# Nanobody replacements at a helical site on a DnaD domain-containing protein

The site examined on this bacterial DnaD domain-containing protein posed a problem of mixed chemistry. Its helices presented aromatic and aliphatic side chains beside acidic ones, together with exposed backbone groups. A binder had to cover the nonpolar surface while accommodating polar groups that would otherwise be solvated by water. Effects on binding were assessed from models of the complex, so structures and outcomes alike were computed rather than measured.

Target sequence: MFFSVEFICSVGIPLSEIAITELGEFCNTFGSELIIEAVNRAIDENAPKWRYIRSILVSWEKKRVKTINDVAALDSQFEISK

Starting nanobody (VHH) sequence: EVQLVESGGGLVQAGGSLRLSCAASGFLSSVFVFTWYRQAPGKEREWVAAITSRGRTNYADSVKGRFTISRDNSKNTVYLQMNSLKPEDTAVYYCNVVDFPSATSSKTYWGQGTQVTVSS

In silico complex, binder last:
């Protein structure tokens, strides 16, 4: 949790007390690598905001993502379905 | 131990450009964030721009579209290209890196600062 908060703040994304609490819950589900990936995706989409990061994490939780390889598999399925 | 040395500051007319450099020596983990901060006299230090170890960038609204942060991995150097400079950009600019060697620790390093003065 501390690691994830400091990383997100270092890239200029402010976190409210509520956002920090929610992030802590996601840290119980995801490792730091997945949290960093969600942050990177939000920045790539020009939406460097907690709400957007949260939407990515909620989506991954619903899809039972456990590892970064699971995210890569989802990306591959999306490209194939185009 | 990481050391940061900034350079490239100076005096420039409004509308002009400057390129700041931050040379890093020492070893960084696989996860780190380089950041430029600035501090004008009598004001709090302000976050300006960041670049991650994966090359992702973010900018403060006040500089977005005018400033570009970049990194040269071969030289372990971070740059801030500042275009369309305004008098309100006048400040001491500081390079910062936060290195994340583990999930529970971070190490923060600061440069000495370089003065940027934008005349009207």
């Amino acid at each position: 949790m501390f690691f994830s908060v400091e990383f997100i703040c270092s890239v200029g994304i402010p976190l409210s007390e509520i956002a920090i609490t929610e992030l802590g819950e996601f840290c119980n589900t995801f490792g730091s690598e997945l949290i960093i990936e969600a942050v990177n995706r939000a920045i790539d989409e020009n939406a460097p905001k907690w709400r957007y990061i949260r939407s990515i994490l909620v989506s991954w939780e619903k899809k039972r993502v456990k590892t970064i390889n699971d995210v890569a598999a989802l990306d591959s399925q999306f490209e194939i379905s185009k | 131990e990481v050391q940061l040395v900034e350079s490239g500051g100076g005096l420039v007319q409004a509308g002009g450009s400057l390129r700041l450099s931050c040379a890093a020596s020492g070893f960084l983990s696989s996860v780190f964030v380089f950041t430029w901060y600035r501090q004008a006299p009598g004001k709090e230090r302000e976050w300006v721009a960041a670049i991650t170890s994966r090359g992702r960038t973010n900018y403060a609204d006040s500089v977005k579209g005018r400033f570009t942060i970049s990194r040269d991995n071969s030289k372990n150097t971070v740059y801030l290209q500042m275009n369309s400079l305004k008098p309100e950009d006048t400040a001491v600019y500081y390079c910062n890196v936060v290195d994340f060697p583990s999930a529970t620790s971070s190490k923060t390093y600061w440069g000495q600062g370089t003065q940027v003065t934008v005349s009207s």

Residues were numbered sequentially along each chain, without an antibody numbering scheme. Each step was compared with the parent sequence, meaning the best design up to that point.

In the starting model, binder V31 and V33 in CDR1 and F100 in CDR3 gathered around target F7. Framework W47 packed against target V11 and G12 and hydrogen bonded to the backbone of S10. In CDR2, binder R54 and R56 formed salt bridges with target E37 and D44, respectively.

## The CDR2 edge and CDR3

In step 1, R54I+N58L yielded a binder predicted to grip the target about as firmly as the parent sequence did. Binder R54 gave up its salt bridge with target E37, and the isoleucine only grazed N40. Binder N58 had hydrogen bonded to the backbone of target V11 and rested against P48, whereas leucine made nonpolar contacts with V11, I43 and P48. Binder A50 also lost its packing against target V11. The gains and losses may have offset one another, and the parent sequence was kept.

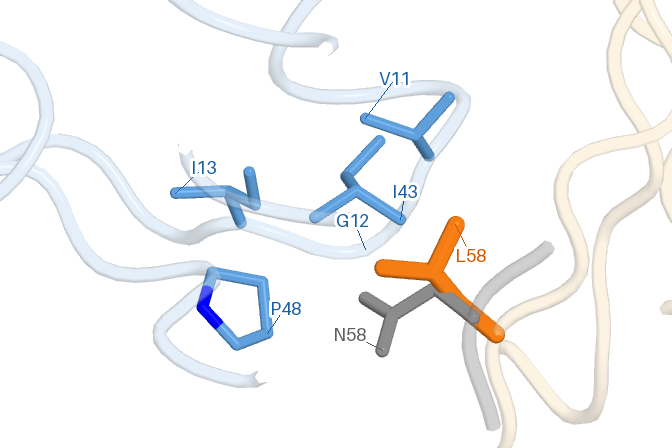
Binder N58L beside target V11, I43 and P48, with the old side chain in gray, the new one in orange and target residues in blue. These views use one predicted model apiece and draw its polar contacts as dashes; the text goes by what most predictions agree on, which may be fewer bonds.

With A103S+T104G+S106V in step 2, predicted affinity improved over the parent sequence. In CDR3, binder S106 had hydrogen bonded to target E6, while valine lay against both E6 and F3. The other changes were peripheral: position 103 lost a faint contact with target F3, and position 104 acquired one. Covering an aromatic ring may have been worth more than an exposed hydrogen bond, although no replacement was isolated. All three were carried forward.

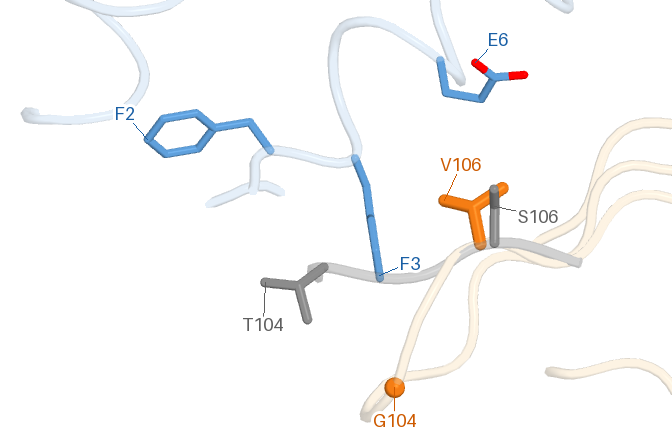
Binder S106V and T104G near target F2, F3 and E6.

Applied to this new parent sequence in step 3, F100V was predicted to be detrimental to binding. The CDR3 phenylalanine had spanned target F3, E6 and F7, but valine reached only F7 and I36. Binder V33 also lost its packing against target S10, and a new hydrogen bond from binder T108 to target E6 did not compensate. The smaller side chain probably left the aromatic patch incompletely covered, and F100 was retained.

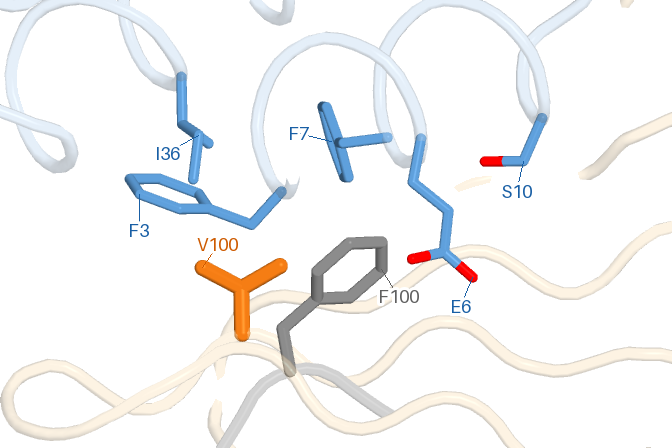
Binder F100V among target F3, E6, F7, S10 and I36.

## Around target F7, S10 and V11

The T35R variant of step 4 looked like a large setback for predicted binding. Binder T35, in CDR1, had formed a hydrogen bond to the backbone of target S10, and with arginine the complex could not be modelled reliably. A threonine close enough to reach the target backbone probably occupied a space too confined for a long, charged side chain. The replacement was dropped.

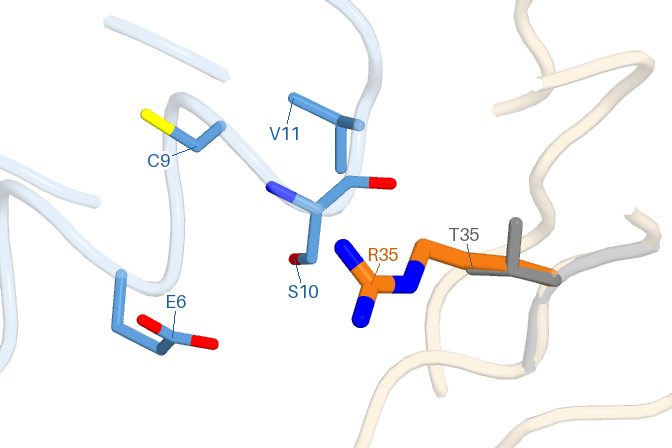
Binder T35R, laid onto the earlier design's pose, near target C9, S10 and V11.

In step 5, the binder bearing V33T+T57S was predicted to engage the target less tightly than the parent sequence, and neither replacement was kept. Binder V33 had been nestled against target F7, S10 and V11, while T57 in CDR2 only brushed I43. The variant's placement was uncertain. Threonine resembles valine in shape but substitutes a hydroxyl for a methyl group, so added polarity in a largely nonpolar contact was a plausible cause. A contribution from T57S could not be excluded.

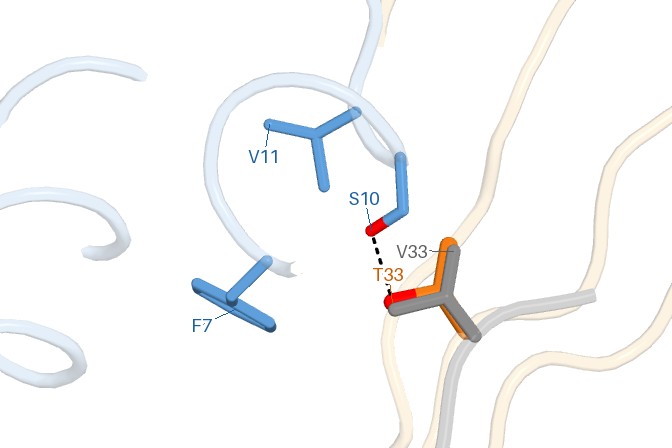
Binder V33T beside target F7, S10 and V11.

Introduced into the parent sequence in step 6, F100Y severely impaired predicted binding and was discarded. The phenylalanine's contacts with target F3, E6 and F7 gave way to a model with no dependable binding orientation. Because the two residues differ by only a hydroxyl, the result suggested that the tip of the ring had little tolerance for extra bulk or polarity.

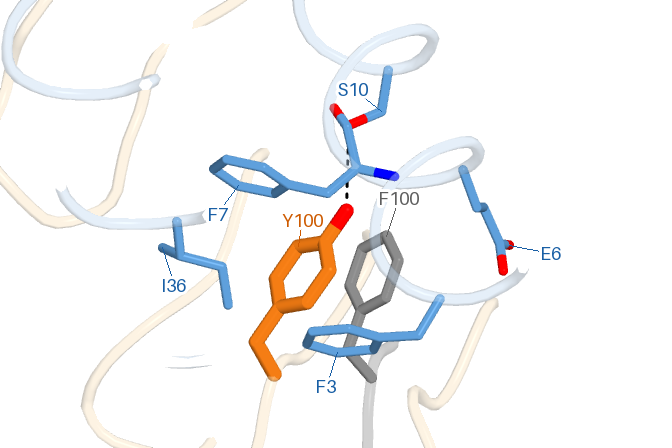
Binder F100Y with target F3, E6, F7 and S10.

## The acidic flank and the CDR3 periphery

In step 7, R54N+R56Y yielded a binder expected to hold the target far less firmly than the parent sequence, which was retained. The pair removed both CDR2 arginines, and no credible arrangement of the complex emerged. Binder R54 had paired with target E37, whereas R56 had both paired with D44 and lain along N40, I43 and D44. Tyrosine could not supply that combination of charge and flexible reach. Since R54 had been replaced in step 1 without a net penalty, position 56 was the likelier source of the loss.

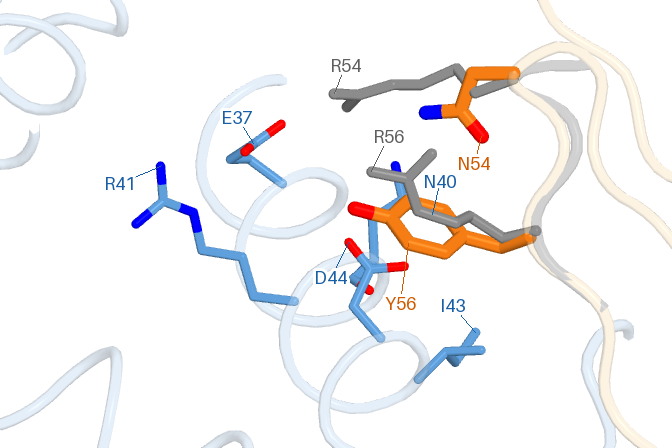
Binder R56Y and R54N, laid onto the earlier design's pose, near target E37, N40, I43 and D44.

With P101Y in step 8, predicted affinity remained about that of the parent sequence. Binder P101 in CDR3 had made only marginal contact with target F3, and tyrosine found no consistent partner. An extra aromatic ring apparently offered little at a position that hardly met the target. The replacement was not adopted.

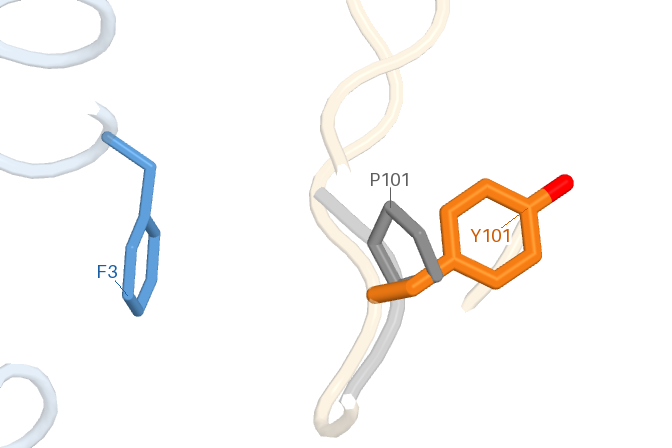
Binder P101Y near target F3.

The combination R54N+R56F+N58F in step 9 was predicted to be highly detrimental to binding and was set aside. It eliminated the salt bridges to target E37 and D44 and the hydrogen bond from binder N58 to the backbone of target V11. The variant could not be positioned with confidence. Two rigid rings were probably poor substitutes for polar side chains on this partly charged surface, although the individual effects were not separable.

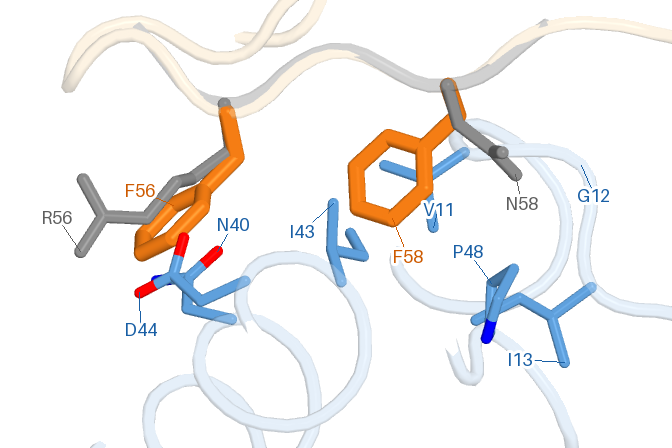
Binder R56F and N58F, laid onto the earlier design's pose, near target V11, I43, D44 and P48.

The R54G variant of step 10 looked like a large improvement in predicted binding and became the parent sequence. Glycine abolished the salt bridge with target E37 and made no lasting contact of its own. Binder R56 also lost its packing against target D44 in this model, though it kept the salt bridge. The contacts therefore did not explain the gain. Glycine may have allowed a more favorable CDR2 backbone conformation, which isoleucine and asparagine would offer less readily, but this remained conjecture.

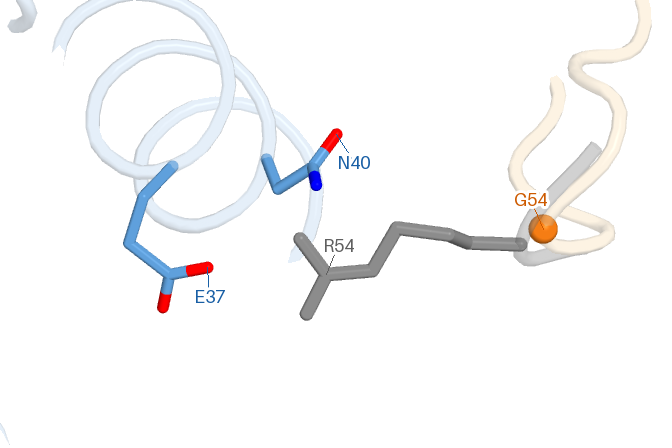
Binder R54G near target E37 and N40.

## The rim of the aromatic patch

In step 11, the binder bearing T52L+T108N was predicted to engage the target far less tightly than the parent sequence. Binder T52 in CDR2 had lightly touched target F7 and V11, and T108 in CDR3 had lightly touched E6. The variant had no reliable pose, a loss that such weak contacts did not readily explain. Leucine may have crowded the interface, or either threonine may have supported the shape of its loop. Both threonines were retained.

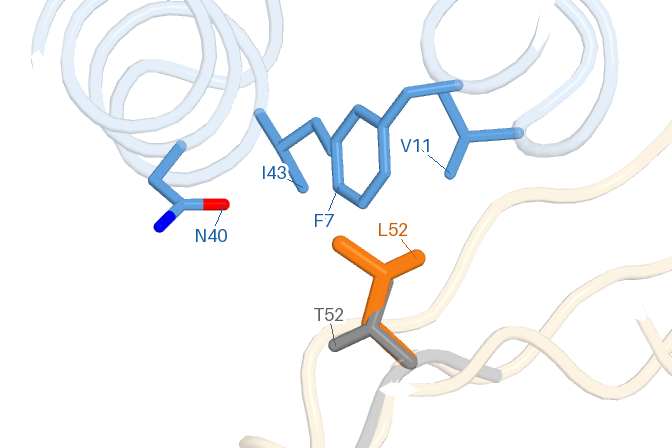
Binder T52L, laid onto the earlier design's pose, near target F7, V11, N40 and I43.

Introduced in step 12, V31F+G104T strengthened predicted binding, and both replacements were carried forward. In the parent model, binder V31 had packed only against target F7, whereas phenylalanine extended across F3, F7 and I36. Position 104 returned to its original threonine and lost its faint contact with target F3, while binder V106 regained packing against target E6. Broader coverage of the nonpolar patch by the CDR1 ring was the most natural explanation, although V31F was not tested alone.

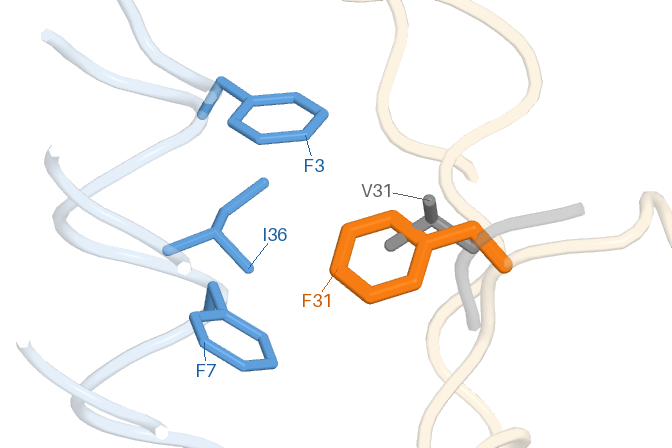
Binder V31F against target F3, F7 and I36.

## Contacts across the three loops

In step 13, A50K+R56K+F100A yielded a binder predicted to grip the target much less firmly than the parent sequence, and it was discarded. No trustworthy pose was obtained, and each replacement carried a plausible cost. Lysine at binder position 50 put a long, charged chain where alanine had just reached target S10 and V11. Lysine at position 56 preserved the charge facing target D44 but lacked arginine's broad guanidinium group. Alanine at position 100 removed the ring that had covered target F3, E6 and F7.

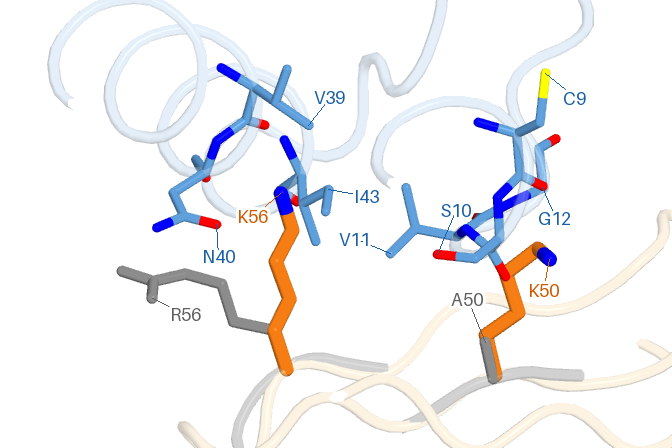
Binder R56K and A50K, laid onto the earlier design's pose, near target S10, V11, N40 and I43.

With R56M+F100I+V106H in step 14, predicted affinity fell below that of the parent sequence, and the modelled binder adopted a different pose. Binder position 56 moved from target N40, I43 and D44 to I18 and T21, and position 100 moved from F3, E6 and F7 to E17. At position 106, valine's packing against target F2, F3 and E6 gave way to a histidine that contacted C9 and hydrogen bonded to the backbone of L15. Changing three contact residues together probably destabilized the original arrangement. None of the replacements was kept.

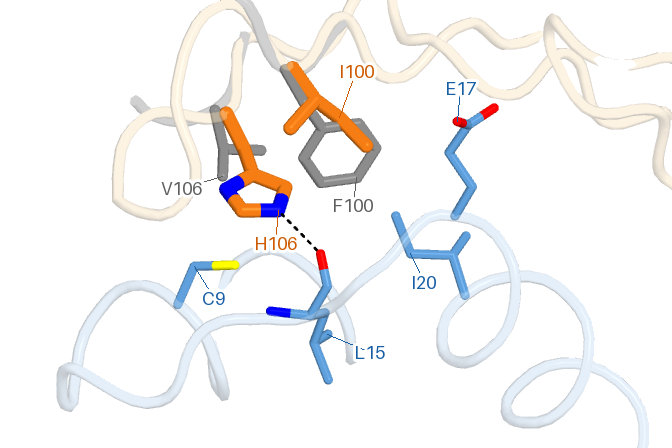
Binder V106H and F100I, with the old binder laid onto the new pose, near target C9, L15 and E17.

In step 15, F100Y was applied again, now to the updated parent sequence, and was predicted to be strongly detrimental to binding. This time the tyrosine preserved the packing against target F3, E6 and F7, and it added hydrogen bonds to the backbone of E6 and F7 and to S10. The extra bonds evidently did not ensure a better interface. Desolvating the hydroxyl or fitting it against the helix may have cost more than they returned, consistent with step 6. Binder F100 was again retained.

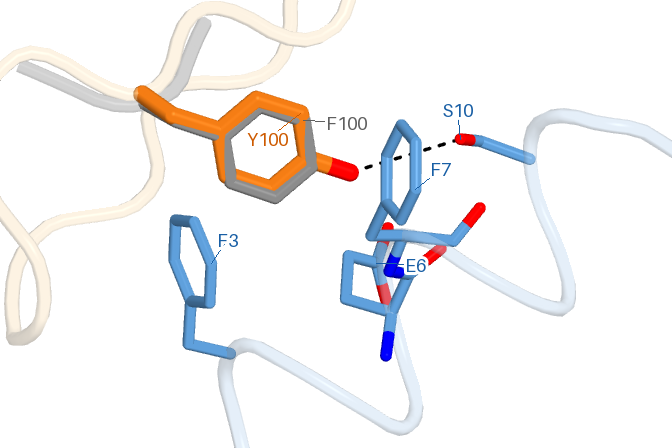
Binder F100Y beside target F3, E6, F7 and S10.

The F31I+V106S variant of step 16 looked like a setback for predicted binding and was not adopted. Isoleucine at binder position 31 reached the same target residues as phenylalanine: F3, F7 and I36. Serine at position 106 traded packing against target F2, F3 and E6 for a hydrogen bond to E6, and binder V98 gained a contact with that glutamate. Together with step 2, this suggested a preference for nonpolar coverage at position 106, although the loss of the ring at position 31 may also have mattered.

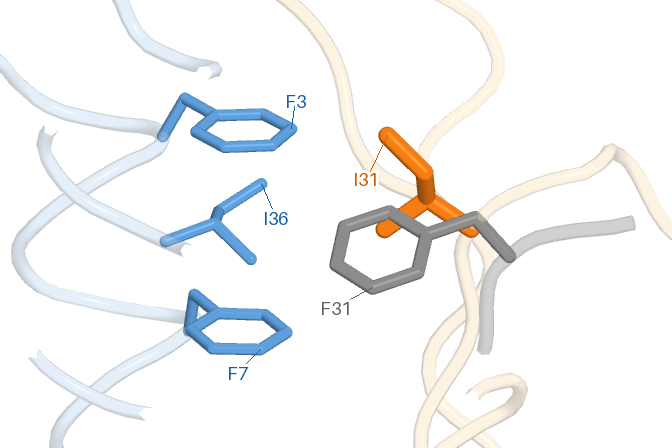
Binder F31I against target F3, F7 and I36.

## Contacts along target S10 and V11

In step 17, the binder bearing T35N+R56W+S103Y was expected to engage the target far less tightly than the parent sequence, and its placement was unresolved. Asparagine altered the geometry of the binder side chain that had hydrogen bonded to the backbone of target S10. Tryptophan removed the charge paired with target D44, and tyrosine added bulk where binder S103 had only skimmed target F3 and S32. The loss resembled earlier results involving positions 35 and 56 but could not be assigned to one replacement. All three were dropped.

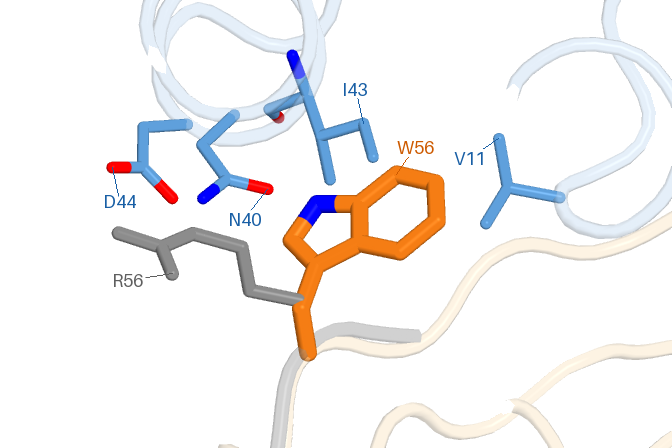
Binder R56W, laid onto the earlier design's pose, near target N40, I43 and D44.

Introduced alone in step 18, V33G sharply reduced predicted binding and was discarded. Binder V33 had contacted target F7, S10 and V11, and without its side chain the model settled on no convincing complex. Glycine probably left a cavity and may also have loosened CDR1. Along with step 5, the result pointed to a need for compact, nonpolar bulk at this position.

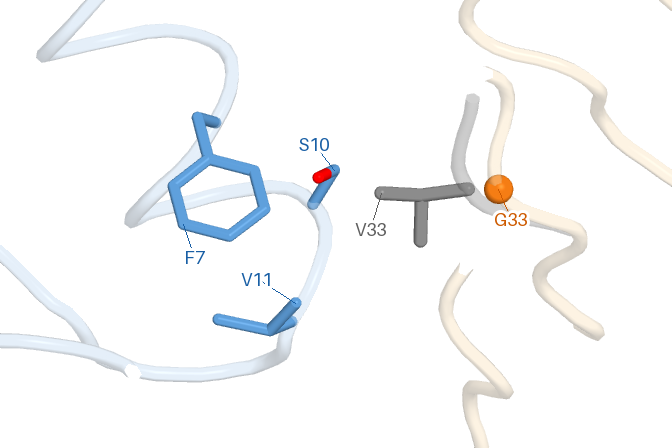
Binder V33G, laid onto the earlier design's pose, near target F7, S10 and V11.

In step 19, N58K yielded a binder predicted to grip the target far less firmly than the parent sequence, which was kept. Binder N58 had hydrogen bonded to the backbone of target V11 and packed against P48, while the lysine variant lacked a well-defined pose. Loss of the hydrogen bond alone seemed an insufficient explanation, since leucine had been tolerated alongside R54I in step 1. More likely, a long cationic side chain was poorly suited to a largely nonpolar niche near target K49.

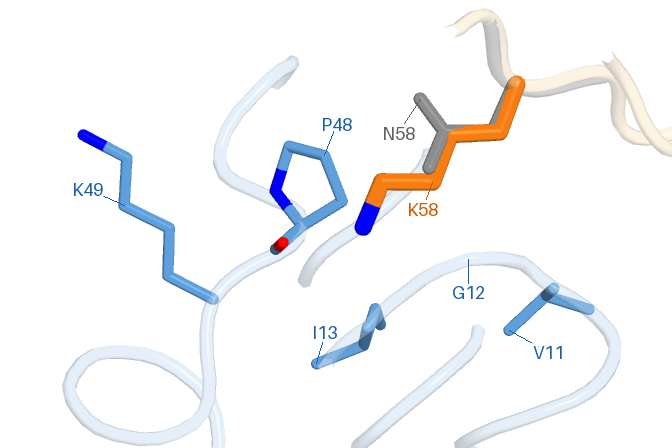
Binder N58K, laid onto the earlier design's pose, near target V11, P48 and K49.

## The resulting interface

The best design overall came from step 12 and differed from the start by V31F+R54G+A103S+S106V. Its predicted binding was far better than that of the starting nanobody, and its interface was modelled with confidence.

Final sequence: EVQLVESGGGLVQAGGSLRLSCAASGFLSSFFVFTWYRQAPGKEREWVAAITSGGRTNYADSVKGRFTISRDNSKNTVYLQMNSLKPEDTAVYYCNVVDFPSSTSVKTYWGQGTQVTVSS

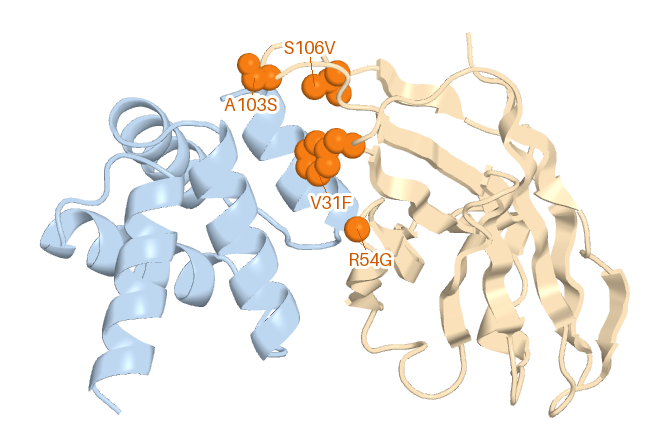
The whole final complex, with the target in pale blue, the binder in pale orange and side chains that differ from the start as orange spheres.

The predictions favored continuous nonpolar coverage of the target patch formed by F2, F3, F7, V11 and I36. Binder F100 and V33 had the clearest support: an unsubstituted aromatic ring at position 100 and a compact hydrophobic side chain at position 33. Binder F31 and V106 extended that coverage, though their evidence came from combined replacements.

Beside this patch, the models favored short, neutral side chains directed at the target backbone, with binder T35 at target S10 and binder N58 at target V11. Framework W47 also bonded to the S10 backbone but was never varied. On the acidic flank, the preferred design kept binder R56 against target D44. Every variant lacking that arginine fared worse, although each carried other changes. At binder position 54, glycine was favored over the salt bridge to target E37.

The predictions argued against long, charged side chains at binder positions 35 and 58, against shrinking positions 33 or 100, and against adding a hydroxyl to the ring at position 100, even when it formed new hydrogen bonds.